Substitutions in a minibinder against a MarR family regulator

The target was a DNA-binding MarR family transcriptional regulator from Rhodobacterales.

Target sequence: MADPKFTEQLGYLIARANRLIEDDLARRLSANGIAIEQYRVLKSLEEEGPLPMGRLAERVLVEPATLTKIIDRMVRETLVFRVPDEKDRRKVRVALSTAGVAMCRQLEEIGDDHERHISDTLGADHLGDVRRILSDLGA

Starting binder sequence: SPLKKFIEEIDENESAEEIVKKVEEYLEKGKKEGYKNTFIVLKLKGVEEEQISFLLKGKKLFVYPGYFSKSEETIEELKKLEEKYGITVEVVQ

Co-folded model of the target and the binder:
């Protein structure tokens, strides 16, 4: 059997799907002045509480140096602040400010609407399986 | 644009009435400019963690008092606006 075309490889299909999904989410966020990486910071801190920079970079899916620039901007925008880690004061944690918590509230429907859009595009019959398979693949 | 954001530094000497007057003015400005929601951050000068935030979304005005020292007085004064603007003040701890 001949190998599938390059554009039919799973790696390519996943990358293309990710581009489309992220473009849609970024578009929905832009009216609130929030970039997709900032959204991931907000959601990570909402769910986990204050996080060390390294753990936050992993959850946001960016390099540590990139996260530093993102956090600097979010501090200027009053959405987050840095606090010393109580166990190791040489380390810092990032925490939501009250403005950050309020922004999470403002963005709540955007997350829900974006997930609904993906569900409609995939068809509800496949969403659970796709979510499970992708979760397993990233494990 | 669905969101208008206002950020202002305030002095520790600002009264609850003065704070709520600022909030009222920002809510009116966001409405006049046609924004769906209005987001207000009042930050105490010199104290990074002491800020109070307000989000008008629909008919609910969400208040995020955090560690803001005048939060109780500000919330009491803010509730006087509920009838005037047809809103419900909801405090988020």
């Amino acid at each position: 059997m001949a190998d599938p075309k390059f554009t039919e490889q799973l790696g390519y299909l996943i990358a293309r799907a990710n581009r489309l999904i992220e473009d849609d989410l970024a578009r929905r966020l832009s009216a609130n002045g929030i970039a997709i990486e900032q959204y991931r910071v907000l959601k990570s801190l909402e769910e986990e509480g204050p996080l060390p920079m390294g753990r936050l970079a992993e959850r946001v899916l960016v390099e540590p140096a990139t996260l530093t620039k993102i956090i600097d901007r979010m501090v200027r925008e009053t959405l987050v602040f840095r606090v010393p880690d109580e166990k190791d004061r040489r380390k810092v944690r990032v925490a939501l400010s009250t403005a950050g918590v309020a922004m999470c509230r403002q963005l709540e429907e955007i997350g829900d609407d974006h997930e609904r859009h993906i569900s409609d595009t995939l068809g509800a019959d496949h969403l659970g399986d796709v979510r499970r398979i992708l979760s397993d693949l990233g494990a | 644009s669905p969101l208008k954001k206002f950020i202002e530094e305030i002095d520790e000497n600002e009264s609850a009435e003065e704070i709520v007057k600022k909030v009222e003015e920002y809510l009116e400005k966001g409405k006049k400019e046609g924004y769906k929601n209005t987001f207000i951050v009042l930050k105490l000068k010199g104290v990074e963690e002491e800020q109070i935030s307000f989000l008008l979304k629909g008919k609910k005005l969400f208040v995020y008092p955090g560690y803001f020292s005048k939060s109780e007085e500000t919330i009491e004064e803010l509730k006087k606006l509920e009838e005037k603007y047809g809103i419900t003040v909801e405090v988020v701890q």

Every structure and outcome described here was predicted by computation rather than measured.

Introduced into the starting design, F39I produced essentially no net change in predicted binding. F39, on the binder's second strand, had rested against the target's helical residues A99, A102 and M103. The variant was modelled in a different pose, with I39 against target R76, so the tie did not show that isoleucine could fill the ring's place. F39 was retained.

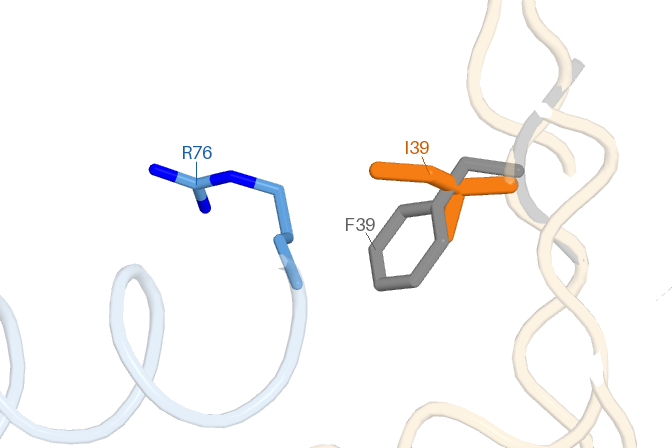
F39I near target R76, with the old binder laid onto the new pose, the old side chain in gray, the new one in orange and the target in blue. Dashes in these pictures mark polar contacts in a single prediction; the discussion ignores those that don't recur across predictions.

When it came to K57Y/Y64W, predicted binding got far worse. K57, on the binder's third strand, had hydrogen-bonded to the backbone of target R105. Y64, on the fourth, had covered target T98, V101 and A102 and hydrogen-bonded to R105. The variant could not be placed reliably and was dropped. Tryptophan is bulkier and lacks tyrosine's hydroxyl, but losing the flexible, charged lysine could also have been responsible.

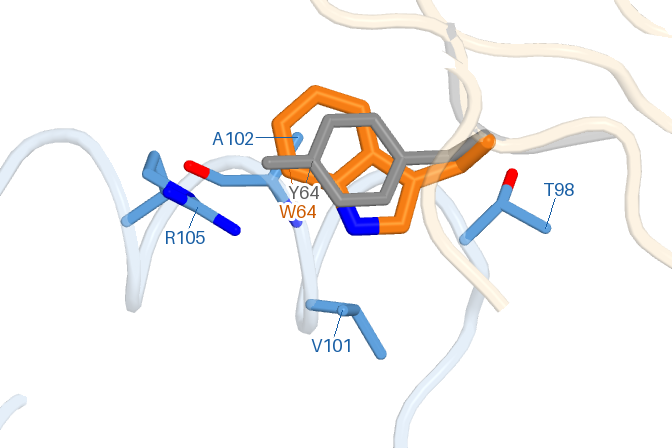
Y64W laid onto the earlier pose, with target T98, V101, A102 and R105.

Y64V alone pushed predicted binding sharply downward, leaving no dependable model of the complex. Valine suits a strand, but it was probably too short to cover the target surface beneath the tyrosine ring, and its side chain could not hydrogen-bond to target R105. Y64 stayed.

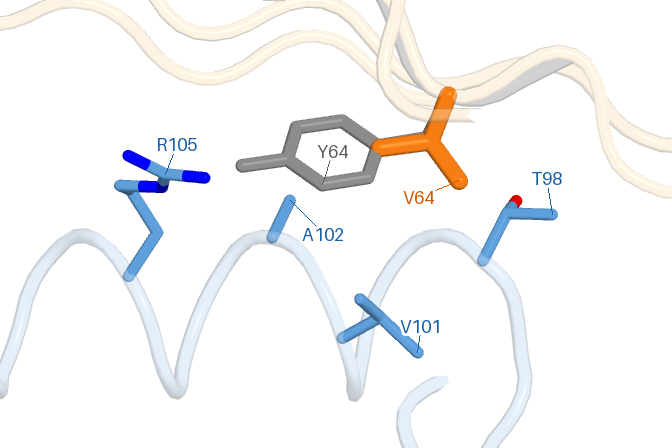
Y64V laid onto the earlier pose, with target T98, V101, A102 and R105.

With K5V/L55F, the binder ranked far below the starting design in predicted binding. K5, on the binder's first strand, had only grazed target E77, whereas L55, on the third, had lain against target R105 and Q106. A rigid ring may have fitted poorly in leucine's place, but the variant's position was uncertain and the two effects could not be separated. Neither substitution was kept.

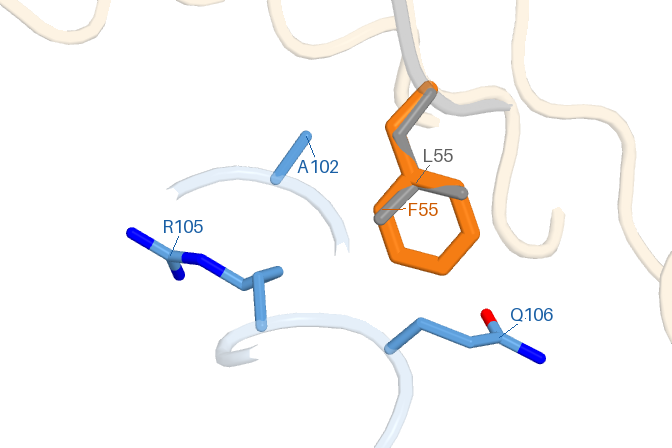
L55F superimposed on the earlier pose, with target A102, R105 and Q106.

As for S53G/F68P, predicted binding suffered. S53, on the binder's third strand, had sat against target T98, hydrogen-bonding to it and to the backbone of target A99. The binder's loop residue F68 had made no consistent contact. Glycine removes the hydroxyl and tends to destabilize strands, while proline constrains a loop, so either might explain why no trustworthy pose emerged. The pair was discarded.

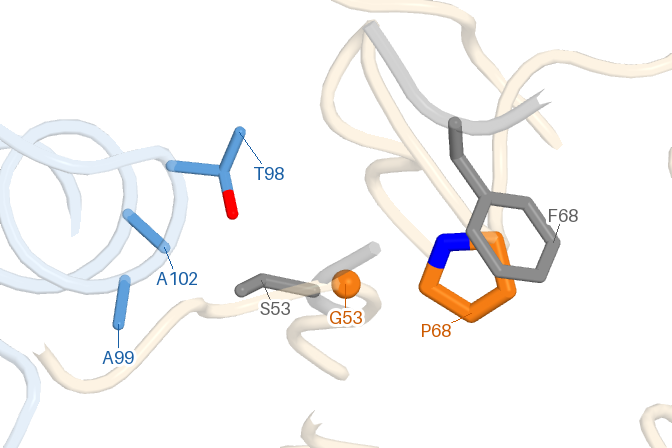
S53G/F68P laid onto the earlier pose, with target T98, A99 and A102.

Made in the starting design, Q51L/L55Y produced a large loss in predicted binding. Q51, on the binder's third strand, had hydrogen-bonded to target S97 and T98, which a leucine side chain cannot do. Tyrosine at binder position 55 again brought a ring to the site facing target R105 and Q106. Either change could have hurt, and the variant, whose placement was unresolved, was set aside.

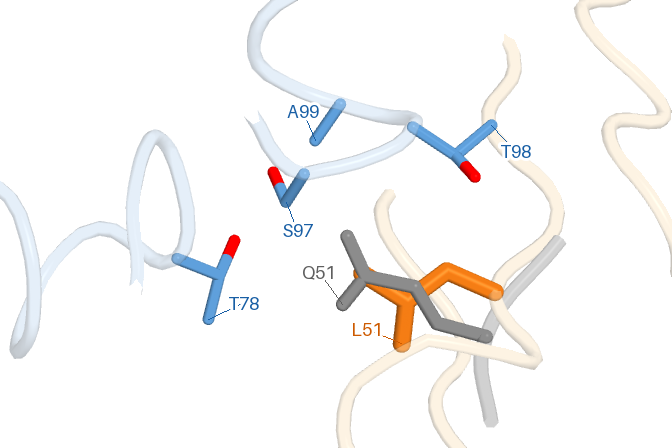
Q51L with target T78, S97, T98 and A99.

When it came to N37L/I52N, modelled binding got much worse. N37, on the binder's second strand, had leaned on target Q106 and hydrogen-bonded to it, while I52, on the third, had only brushed target T98. Leucine gave up the polar amide, and asparagine at position 52 may have weakened the binder's own hydrophobic packing. No reliable complex was available to distinguish these possibilities, and neither substitution went forward.

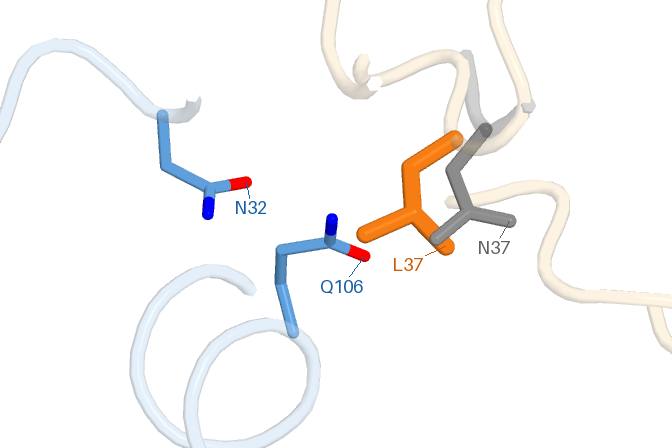
N37L laid onto the earlier pose, with target N32 and Q106.

Basically, Y64D drove predicted binding steeply downward. Aspartate might seem a natural partner for target R105, but the variant found no convincing position on the target. Together with Y64V, this suggested that the site depended on tyrosine's reach and its broad contact with target T98, V101 and A102, which a short acid could not supply. The starting design remained the best so far.

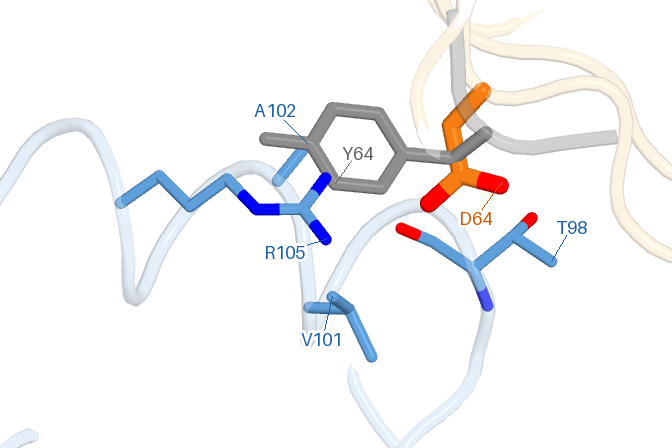
Y64D with target T98, V101, A102 and R105.

With P2I, the binder ranked far above the starting design in predicted binding. This loop residue near the binder's amino terminus touched target A31 both before and after, and the new contacts appeared elsewhere. Binder K5 hydrogen-bonded to the backbone of target G33, binder I7 reached target E77, and binder S53 settled against target A99. Replacing proline may have freed the backbone to seat the first strand better while preserving a hydrophobic contact. This variant became the best design so far.

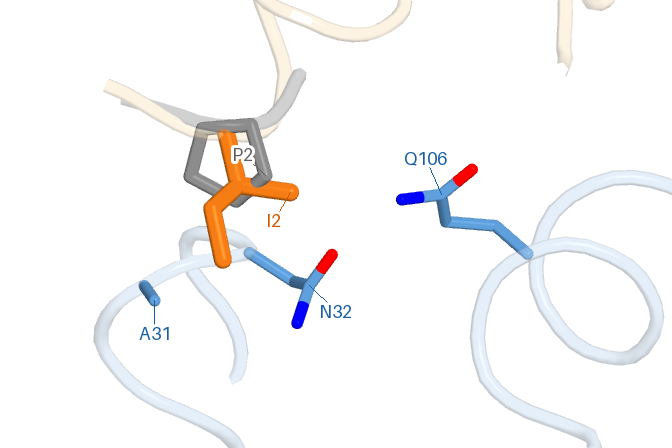
P2I with target A31, N32 and Q106.

On the matter of I7V, added on top of P2I, predicted binding suffered. I7, on the binder's first strand, had pressed against target E77 and T78, but valine, one carbon smaller, scarcely reached T78. Binder K5 switched its hydrogen bond from the backbone of target G33 to that of E77, and binder Y64 lost its bond to target R105. The extra carbon apparently helped position the wider interface, and I7 was kept.

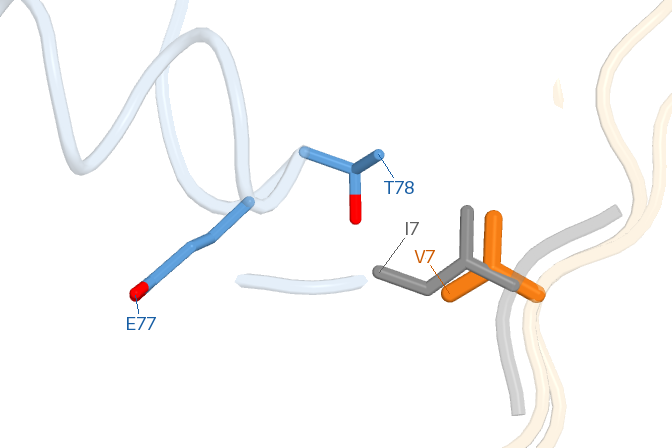
I7V with target E77 and T78.

Introduced into the best design so far, F39V/E48W produced a large loss in expected binding. Binder F39 had covered target A99, A102 and M103, while the binder's loop residue E48 had only skimmed target V75 and F81. Valine may have left the hydrophobic patch underfilled, although the bulky tryptophan could also have interfered. The variant had no reliable pose and was dropped.

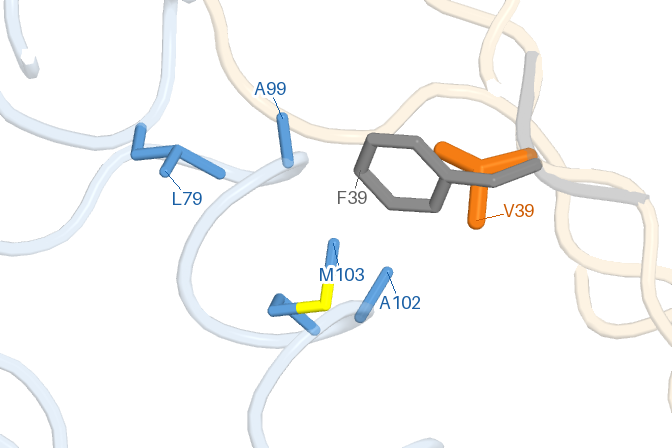
F39V superimposed on the earlier pose, with target L79, A99, A102 and M103.

When it came to L3Y/I7V, predicted binding got far worse, and the binder's placement became uncertain. L3, on its first strand, had nestled against target M103 and Q106. Since I7V alone had caused a smaller loss, L3Y probably added to the damage, perhaps because a larger ring with a polar tip fitted poorly there. Both substitutions were left behind.

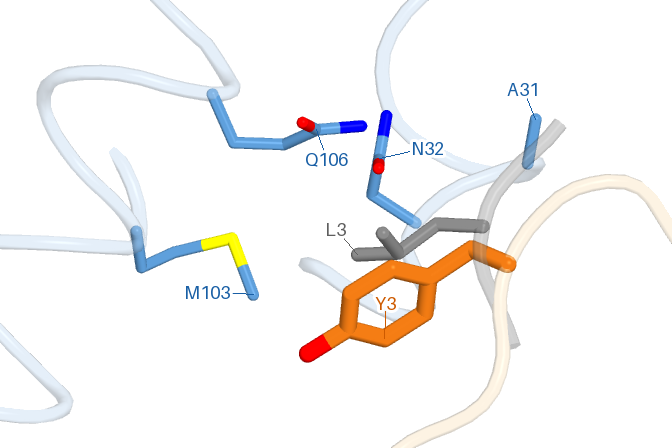
L3Y with target A31, N32, M103 and Q106.

L55N/K57T sent computed binding a long way down. In the best design so far, binder L55 lay along target R105 and Q106, and binder K57 both hydrogen-bonded to the R105 backbone and formed a salt bridge with target E108. Asparagine offers little nonpolar surface, and threonine has neither lysine's length nor its charge. Either loss might explain why the complex could not be modelled with confidence, and the pair was not kept.

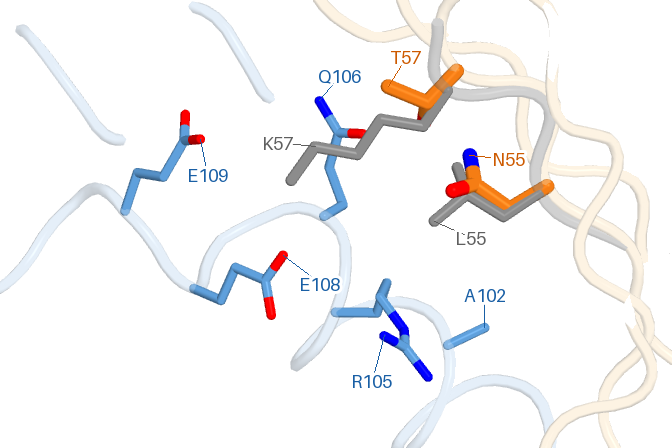
L55N/K57T laid onto the earlier pose, with target A102, R105, Q106, E108 and E109.

With K5Y, the variant was predicted to rank far below the best design so far as a binder. Its first strand lost the lysine that had hydrogen-bonded to the backbone of target G33 since P2I. A stiff ring may have been unable to approach that target loop as lysine did, though no dependable pose showed what happened. K5 stayed.

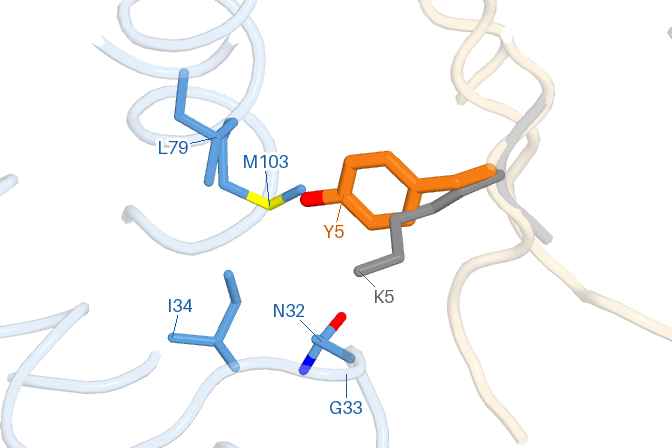
K5Y laid onto the earlier pose, with target N32, G33, I34, L79 and M103.

As for S53T/F62Y, predicted binding improved. Binder T53 preserved serine's hydrogen bonds to target T98 and the A99 backbone, still packed against both residues, and now also reached target A102. On the binder's fourth strand, Y62 lay against target R105 as phenylalanine had. Threonine's added methyl group offered a plausible explanation, but neither substitution was tested alone. Both joined P2I in the best design so far.

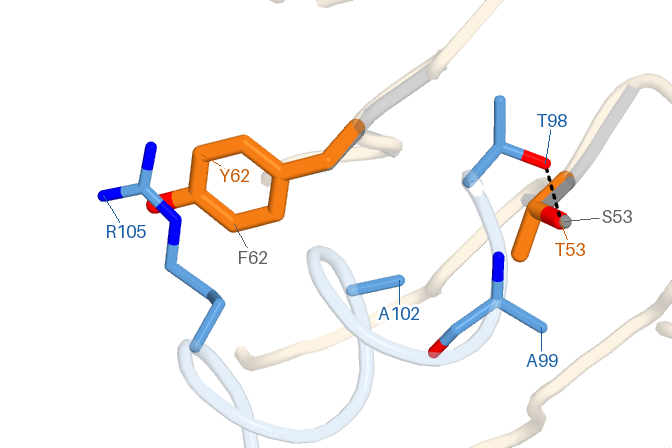
S53T/F62Y with target T98, A99, A102 and R105.

Introduced into that design, Y62E produced a loss in predicted binding. Glutamate formed a salt bridge with target R105 in place of the ring's packing, and binder E48 gained contact with target F81. However, binder L55 came away from R105, and binder K57 lost both its hydrogen bond to the R105 backbone and its salt bridge with target E108. The new charge pair apparently did not repay the disruption around it, so Y62 was retained.

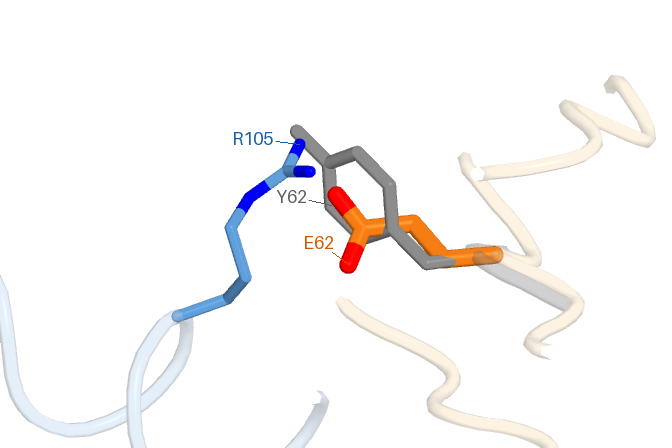
Y62E with target R105.

When it came to N37H/K57N, modelled binding got far worse. Binder H37 still touched target Q106 but lacked asparagine's hydrogen bond. Binder K57 had bonded to the backbone of target R105 and paired with the acidic E108 and E109, whereas the shorter, neutral N57 merely grazed target Q106. Binder L3 also shifted from target M103 to N32, and binder L55 lost target R105. The missing polar contacts probably mattered, though each substitution's share was unknown, and neither was kept.

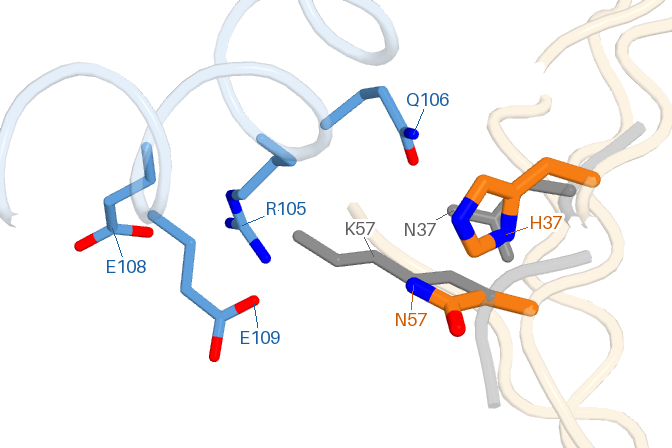
N37H/K57N with target R105, Q106, E108 and E109.

The best design overall carried P2I/S53T/F62Y. Its interface was modelled with confidence, and its predicted binding was far better than that of the starting design.

Final binder sequence: SILKKFIEEIDENESAEEIVKKVEEYLEKGKKEGYKNTFIVLKLKGVEEEQITFLLKGKKLYVYPGYFSKSEETIEELKKLEEKYGITVEVVQ

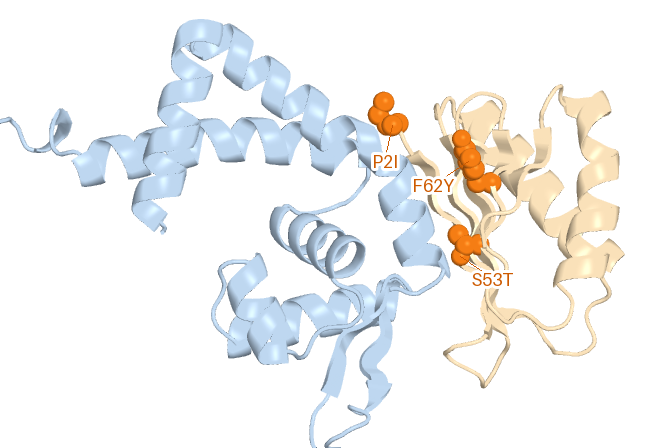
The whole final complex, with the target in pale blue, the binder in pale orange and the side chains changed by P2I/S53T/F62Y as orange spheres.

The predictions favored a binder that laid its strands across the target helix running from T98 through E109. They favored nonpolar or aromatic cover for that helix, with binder F39 over target A99, A102 and M103, binder Y64 over target T98, V101 and A102, and binder L55 and a ring at position 62 against target R105. Polar side chains completed the fit, with binder Q51 and a small hydroxyl-bearing residue at 53 near target T98, binder N37 at target Q106, and the long, positive K57 reaching target E108 and E109. Threonine at 53 and tyrosine at 62 were favored as a pair. Support for N37, Q51, L55 and K57 was less direct, resting on their contacts and on double substitutions.

Near the binder's amino terminus, the predictions favored isoleucine over proline at 2, leucine at 3, lysine at 5 for the target's G33 backbone, and the full length of isoleucine at 7 for target E77 and T78. They argued against shortening binder I7 or Y64, placing tyrosine at 5 and probably at 3, and trading the ring at 62 for a salt bridge at the expense of neighboring contacts.